Designing a minibinder for a Paenibacillus thioredoxin family protein

The target is a thioredoxin family protein from an unclassified Paenibacillus, possibly a single domain of it.

Target sequence: MPQENEHFLHEINSVDEIEGFLKKHQFCLLYVSRPECTVCHAILPKLLIMLESYPQIYVGHINASRVEQVAERFLVFSVPTIMIFIDGKEYLRTDRFVRLEQLSEQVNSMYNFLFS

Starting binder sequence: SEREEVRALMKDAFYYYFFSMRYGNRELVRMFETILSLAEGGAASYRELIRMLREFLRRARAFERRVRQ

This is the structural model for those sequences.
């Protein structure tokens, strides 16, 4: 159960809101998708289950069809795109070929370092 | 303090660890993994970790400059 968020997924509706989200929270995961993206719908629930172990990761969802500027601002050329930010800086990103076990290992080592 | 310096250097080093994975520098990846293992296991002093992290960062920053050139 997330401690500071009673919702696992924060809807973000503009590039300005993305910037604010990244400034407000130390450890952010941004998930960029489109409503018609079948792969996005399949990956997201598995990603959210993985993130249940990391209550201090703030998860933002961006609909690329609505926030079209995300492509230019963050160089997002396909969906899904998963981006990890620490202190407002992008540390890693992955795409539809994500291996969630590998992502979990990378997230786990950073998380333990930051919050231990 | 040395602990605080290790912490700051480690945060910077994690960025370059993932950068090195993305751009295929296996030597840097292994170098960082050794440092992380020593830090997590308590097998190196803070001064030793600082020395290793500074060398890692020097090499990783040079690598980043080459990639972005």
């Amino acid at each position: 159960m997330p401690q500071e968020n009673e919702h696992f997924l924060h809807e973000i509706n503009s590039v300005d809101e993305i910037e604010g989200f990244l400034k407000k929270h130390q450890f952010c995961l941004l998930y960029v998708s489109r409503p018609e993206c079948t792969v996005c719908h399949a990956i997201l629930p598995k990603l959210l289950i993985m993130l249940e172990s990391y209550p201090q990761i703030y998860v933002g969802h961006i609909n690329a069809s609505r926030v079209e500027q995300v492509a230019e601002r963050f160089l997002v050329f396909s969906v899904p795109t998963i981006m990890i930010f620490i202190d407002g800086k992008e540390y890693l990103r992955t795409d539809r070929f994500v291996r969630l076990e590998q992502l979990s290992e990378q997230v786990n080592s950073m998380y333990n370092f930051l919050f231990s | 303090s040395e602990r605080e310096e290790v912490r700051a250097l480690m945060k910077d080093a994690f960025y370059y660890y993932f950068f090195s994975m993305r751009y295929g520098n296996r030597e840097l990846v292994r170098m960082f993994e050794t440092i992380l293992s020593l830090a997590e296991g308590g097998a190196a002093s803070y001064r030793e970790l600082i020395r290793m992290l500074r060398e890692f960062l020097r090499r990783a920053r040079a690598f980043e400059r080459r990639v972005r050139q």

All structures and binding effects here come from computation rather than measurement.

Q: What does F14V+L36E do to the starting binder, which serves as the baseline?

A: Predicted binding is greatly reduced. Phe14, on the binder's first helix, lies against the target's Tyr91, Ser109, Met110 and Phe113, while Leu36, on its second, grazes target Ser109. The candidate has no reliable pose. Valine may be too small to cover that largely hydrophobic patch, though the added charge could also matter.

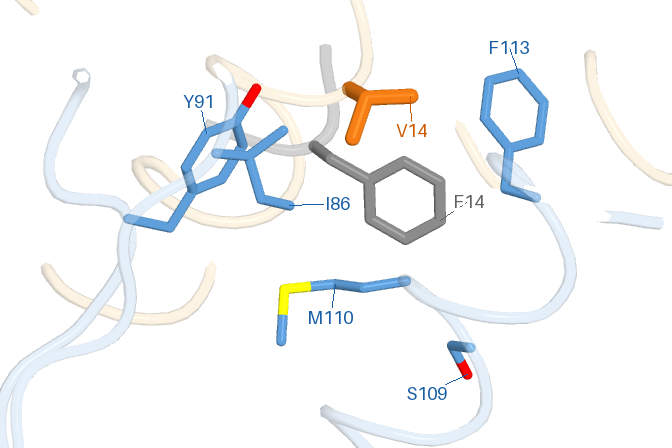
F14V is shown with the old side chain gray, the new one orange, and target residues including Tyr91, Met110 and Phe113 blue. Each close-up shows one of several predicted models, with close polar atoms joined by dashes; only those that persist from model to model count as bonds in the text.

Q: How does D12E+F14N fare?

A: The predicted effect is strongly negative, with no dependable placement. Binder Asp12 only brushes target Tyr91, and glutamate keeps its charge. Asparagine at 14 is the likelier problem, since a small polar amide is a poor partner for the target's Met110 and Phe113.

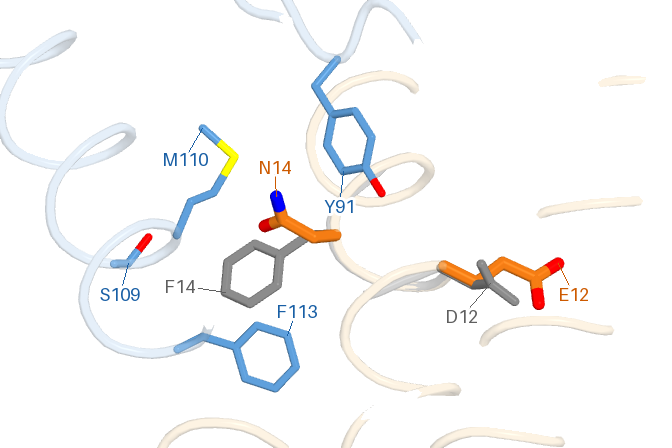
F14N and D12E, laid onto the earlier pose, appear with target Tyr91, Ser109, Met110 and Phe113.

Q: What about D12G+F14M?

A: This candidate is far inferior by the score, and its position on the target is uncertain. Methionine is hydrophobic but lacks the flat face that Phe14 offers target Tyr91 and Phe113. Glycine may also weaken the binder's first helix.

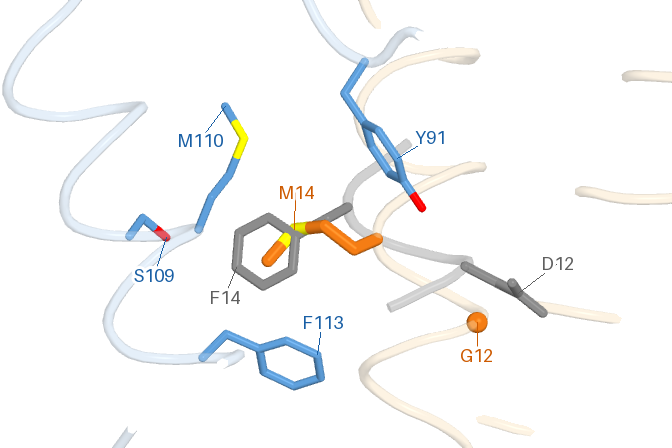
F14M and D12G are drawn beside target Tyr91, Ser109, Met110 and Phe113.

Q: What follows from F14H+Y15L?

A: Predicted binding is sharply reduced, and no trustworthy pose emerges. Binder Tyr15 rests on Lys89 and Tyr91 in a target strand. Leucine removes its ring and hydroxyl, while histidine makes the neighbouring position smaller and more polar. Either could be responsible.

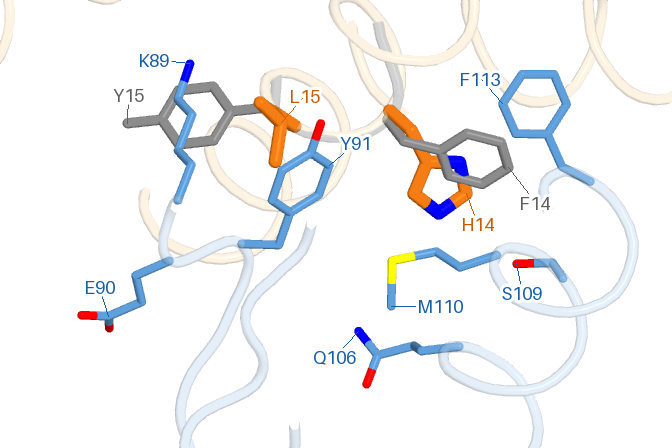
Y15L and F14H, overlaid on the earlier pose, appear with target Lys89, Tyr91, Met110 and Phe113.

Q: How does Y15I+F18M compare with the baseline?

A: It is much inferior by the score and lacks a convincing pose. Binder Phe18 bridges the target's strand residues Tyr91 and Leu92 and its helix residues Gln106 and Met110. Both replacements remain hydrophobic, so ring shape probably matters at one or both positions.

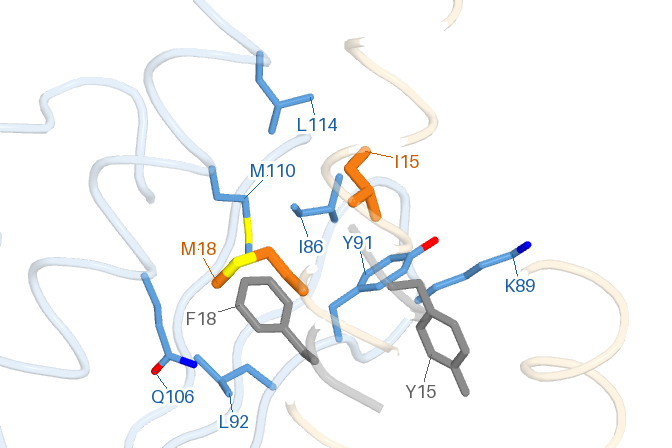
F18M and Y15I are shown with target Lys89, Tyr91, Leu92, Gln106 and Met110.

Q: What happens with K11Y+Y15Q?

A: The predicted effect is heavily negative. Binder Lys11 contacts the target's Ile86 and Leu114, forms a salt bridge with Asp87, and hydrogen-bonds to Tyr91 through a backbone link. Tyrosine brings a bulky ring there as glutamine removes the one at 15. With no reliable pose, the two effects cannot be separated.

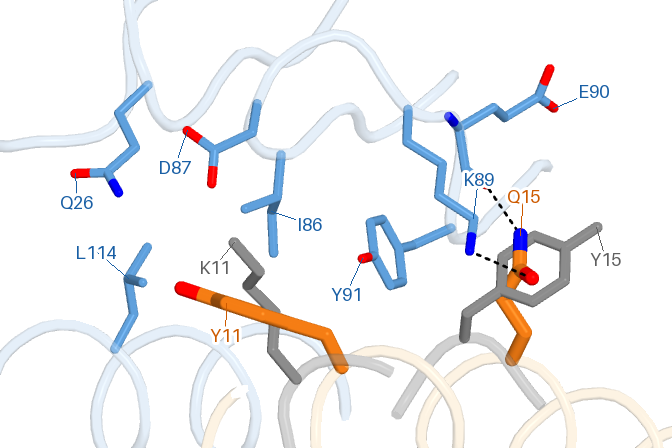
K11Y and Y15Q appear among target Ile86, Asp87, Lys89, Tyr91 and Leu114.

Q: And F14A+Y15F?

A: Predicted binding is greatly reduced, with no settled placement. Position 15 loses only a hydroxyl, whereas position 14 loses the whole ring that meets target Tyr91, Ser109, Met110 and Phe113. The resulting gap is the more plausible cause.

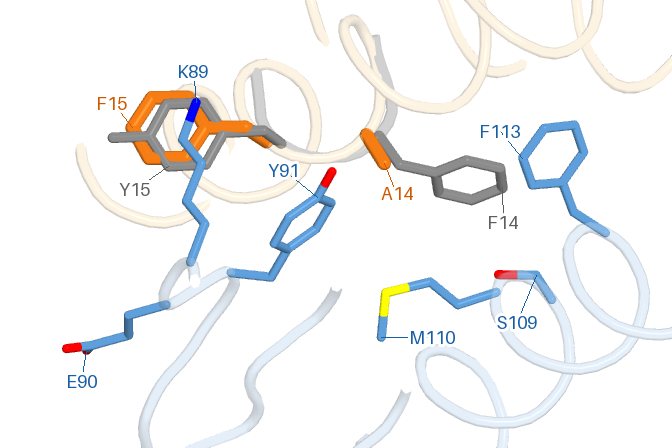
Y15F and F14A, placed on the earlier pose, are drawn with target Lys89, Tyr91, Met110 and Phe113.

Q: What is the result of M10K+M21K?

A: The candidate is far inferior by the score and cannot be placed with confidence. Binder Met10 leans on target Phe113, while Met21 just skims target Gln106. A charge beside the Phe113 ring may be costly, though neither lysine is tested alone.

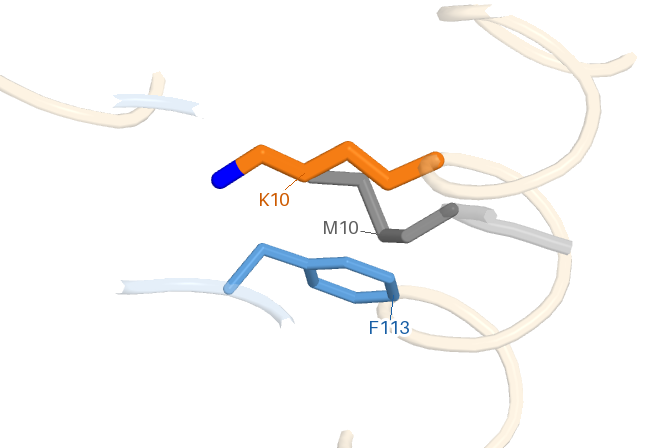
M10K is shown next to target Phe113.

Q: Where does R7V+Y15H lead?

A: The predicted effect is strongly negative. Binder Arg7 lies against target Phe113 and hydrogen-bonds to the backbone of Phe113 and Leu114, whereas Val7 only brushes Phe113. His15 loses target Lys89 and hardly reaches Tyr91, and binder Phe18 also loses Tyr91. The shorter side chains seem to loosen the first helix's hold at several points.

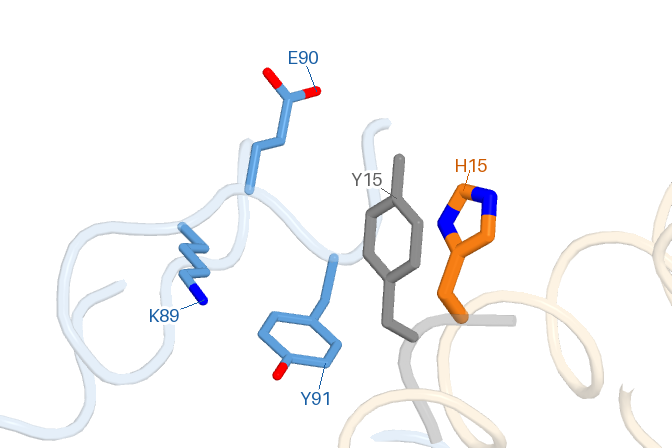
Y15H appears beside target Lys89, Glu90 and Tyr91.

Q: How does the binder respond to F14M+F18Y?

A: Predicted binding is much reduced. Met14 keeps the target's Tyr91, Met110 and Phe113 but loses Ser109. Tyr18 keeps the target's Gln106 and Met110 but loses Tyr91 and Leu92, so it no longer bridges helix and strand. Its hydroxyl may fit poorly in that largely nonpolar space.

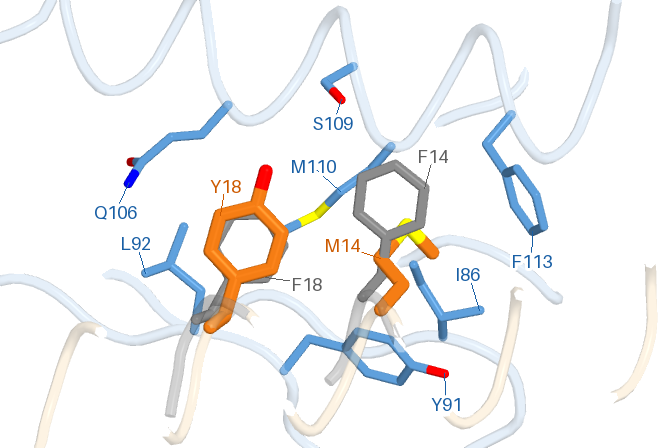
F14M and F18Y are drawn with target Tyr91, Leu92, Gln106, Ser109, Met110 and Phe113.

Q: What does K11I+M21K do?

A: Predicted binding is improved, and this candidate becomes the baseline. Ile11 keeps the backbone hydrogen bond with target Tyr91 and the contact with Leu114, while giving up Ile86 and the Asp87 salt bridge. Binder Tyr15 gains target Glu90, and Lys21 skims target Gln106 as methionine did.

A compact hydrophobic side chain may suit position 11, although the credit belongs to the pair. Since Lys21 is tolerated here, M10K looks the likelier cause of the earlier M10K+M21K loss.

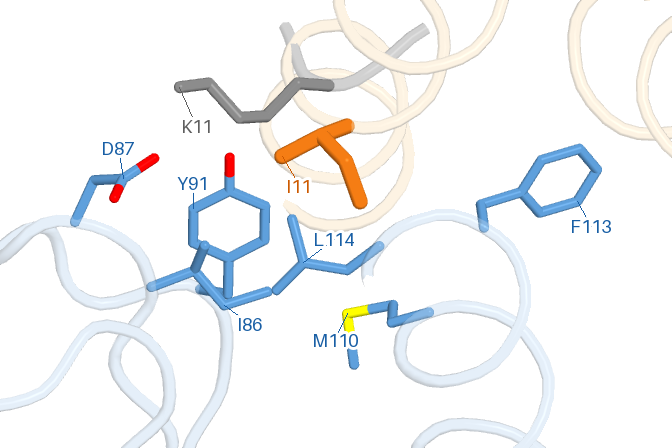
K11I is shown among target Ile86, Asp87, Tyr91 and Leu114.

Q: How does Y15H+E40D measure up?

A: It is far inferior by the score and has no dependable pose. Binder Tyr15 now spans target Lys89, Glu90 and Tyr91, and Glu40, on the second helix, hydrogen-bonds to target Ser109 and rests on Phe113. Both replacements are shorter and may fall short of these partners.

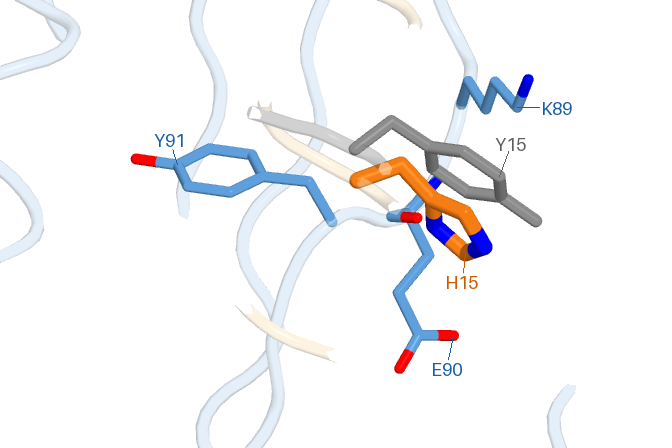
Y15H is drawn against target Lys89, Glu90 and Tyr91.

Q: What comes of I11H+F18K?

A: The predicted effect is severely negative, and the binder's placement is uncertain. Histidine adds polarity where Ile11 meets target Leu114, and lysine brings a charge where Phe18 meets target Leu92 and Met110. Burying either could be unfavorable.

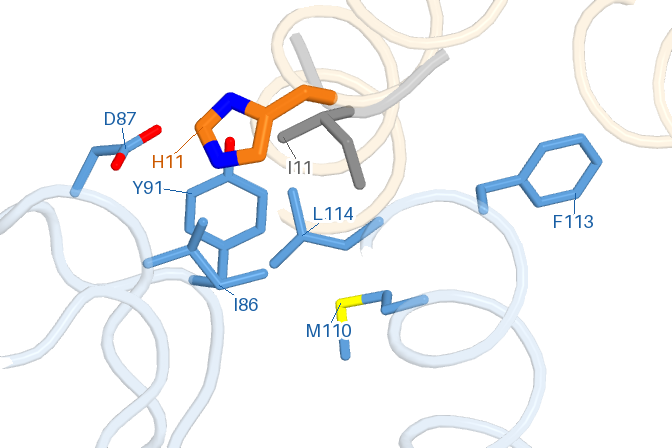
I11H, laid onto the earlier pose, appears with target Tyr91, Met110 and Leu114.

Q: What about R7K+V29A?

A: The predicted effect is positive, and both replacements join the baseline. Arg7 hydrogen-bonds to the backbone of target Phe113 and lies against Phe113 and Leu114, whereas Lys7 only grazes those two and Ser116. Position 29, on the second helix, has no lasting target contact with either side chain. The contacts do not explain the gain.

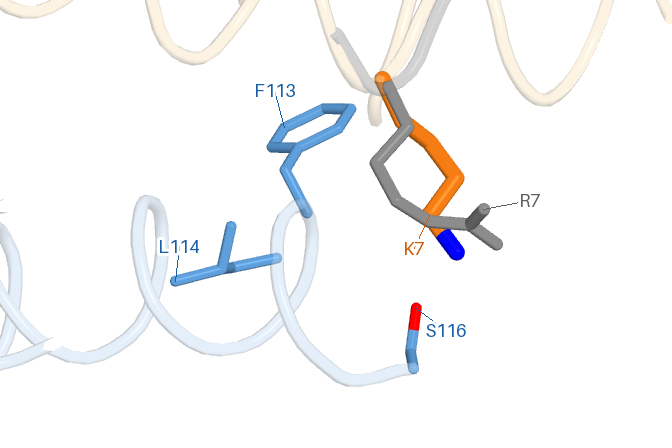
R7K is shown near target Phe113, Leu114 and Ser116.

Q: How does I11L+F18M turn out?

A: Predicted binding is greatly reduced, with no reliable pose. Leucine branches differently from Ile11, which sits against target Tyr91 and Leu114, and methionine removes the ring bridging target Leu92 and Met110. F18M also featured in an earlier large loss, making it suspect, but leucine is not cleared.

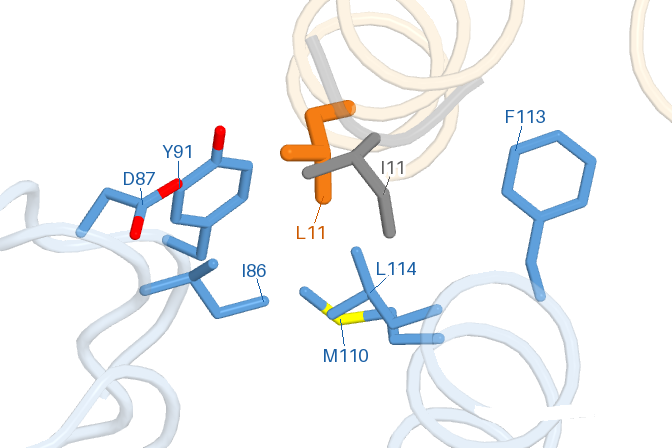
I11L is drawn with target Tyr91, Met110 and Leu114.

Q: What is the effect of Y46D+E55D?

A: The candidate is superior by the score and becomes the baseline. Both positions lie on the binder's third helix, with no persistent target contact before or after. The added negative charge might act indirectly, but the interface offers no explanation.

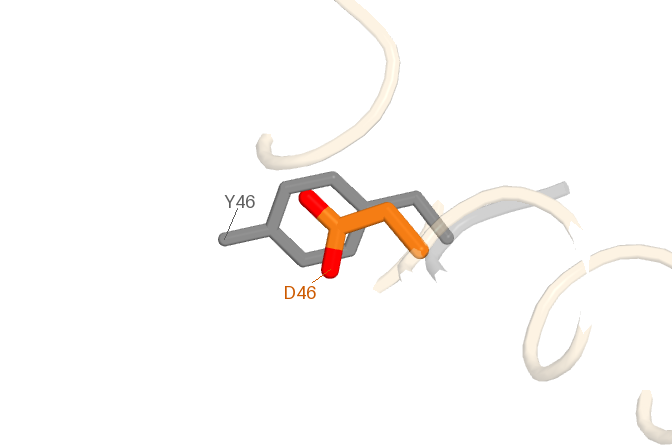
Y46D is shown with no target residue close enough to draw.

Q: What happens with M10L+F14W?

A: The predicted effect is strongly negative. Leu10 still meets target Phe113, but Trp14 loses it while keeping Tyr91, Ser109 and Met110. Elsewhere, binder Ile11 loses target Met110, Phe18 loses target Tyr91, and Glu40 loses its hydrogen bond to target Ser109. The larger ring may push the surfaces out of register, although leucine could contribute.

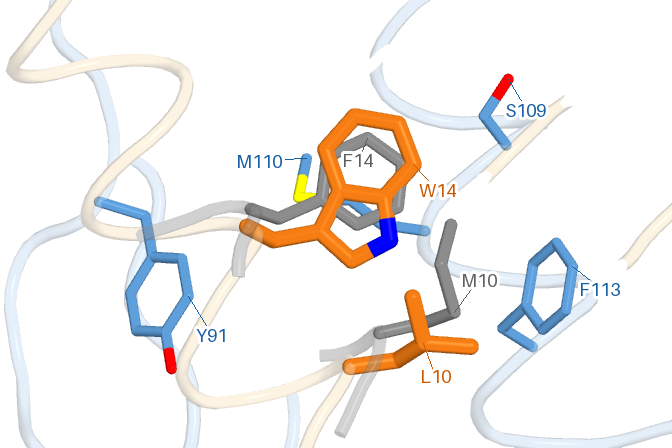
F14W and M10L appear with target Tyr91, Ser109, Met110 and Phe113.

Q: And Y15R+E40V?

A: Predicted binding is sharply reduced, and no convincing pose emerges. Arginine replaces the ring lying along target Lys89, Glu90 and Tyr91, and valine's side chain cannot reproduce Glu40's hydrogen bond to target Ser109. Either loss may matter.

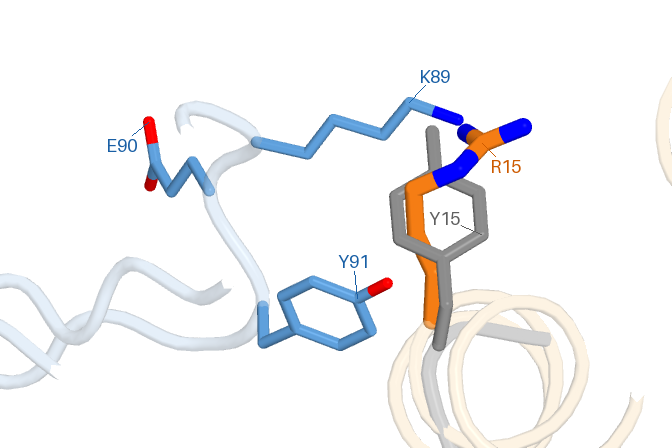
Y15R is shown beside target Lys89, Glu90 and Tyr91.

The best design overall carries R7K+K11I+M21K+V29A+Y46D+E55D. It is far superior to the start by the score, and its interface is predicted with confidence.

Final binder sequence: SEREEVKALMIDAFYYYFFSKRYGNRELARMFETILSLAEGGAASDRELIRMLRDFLRRARAFERRVRQ

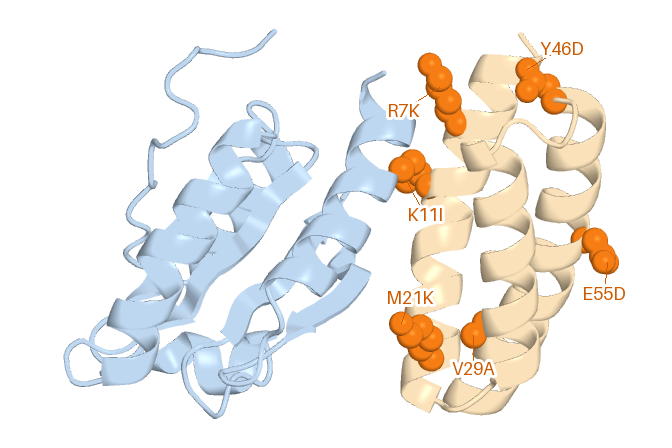
The final complex shows the target in pale blue, the binder in pale orange, and side chains that differ from the start as orange spheres.

The predictions favor an aromatic cluster on the binder's first helix. Phe14 covers target Tyr91, Ser109, Met110 and Phe113, Tyr15 follows target Lys89 to Tyr91, and Phe18 joins target Tyr91 and Leu92 to Gln106 and Met110. Every candidate that alters one of these rings fares far worse, though always with two replacements at once.

Around that cluster, the models favor hydrophobic Ile11 against target Met110 and Leu114, keeping its backbone hydrogen bond with Tyr91. Binder Met10, Leu36, Ala39 and Glu40 surround target Phe113, and Glu40 also hydrogen-bonds to target Ser109. Position 7 accepts a long basic side chain, with Lys7 bonding to the backbone of target Ser116 in the final model. The salt bridge to target Asp87 appears dispensable.

The predictions argue against shrinking, enlarging or adding polarity to the binder's Phe14 and Phe18, and against replacing Tyr15. More tentatively, they disfavor a charge at position 10 and a shorter side chain at 40.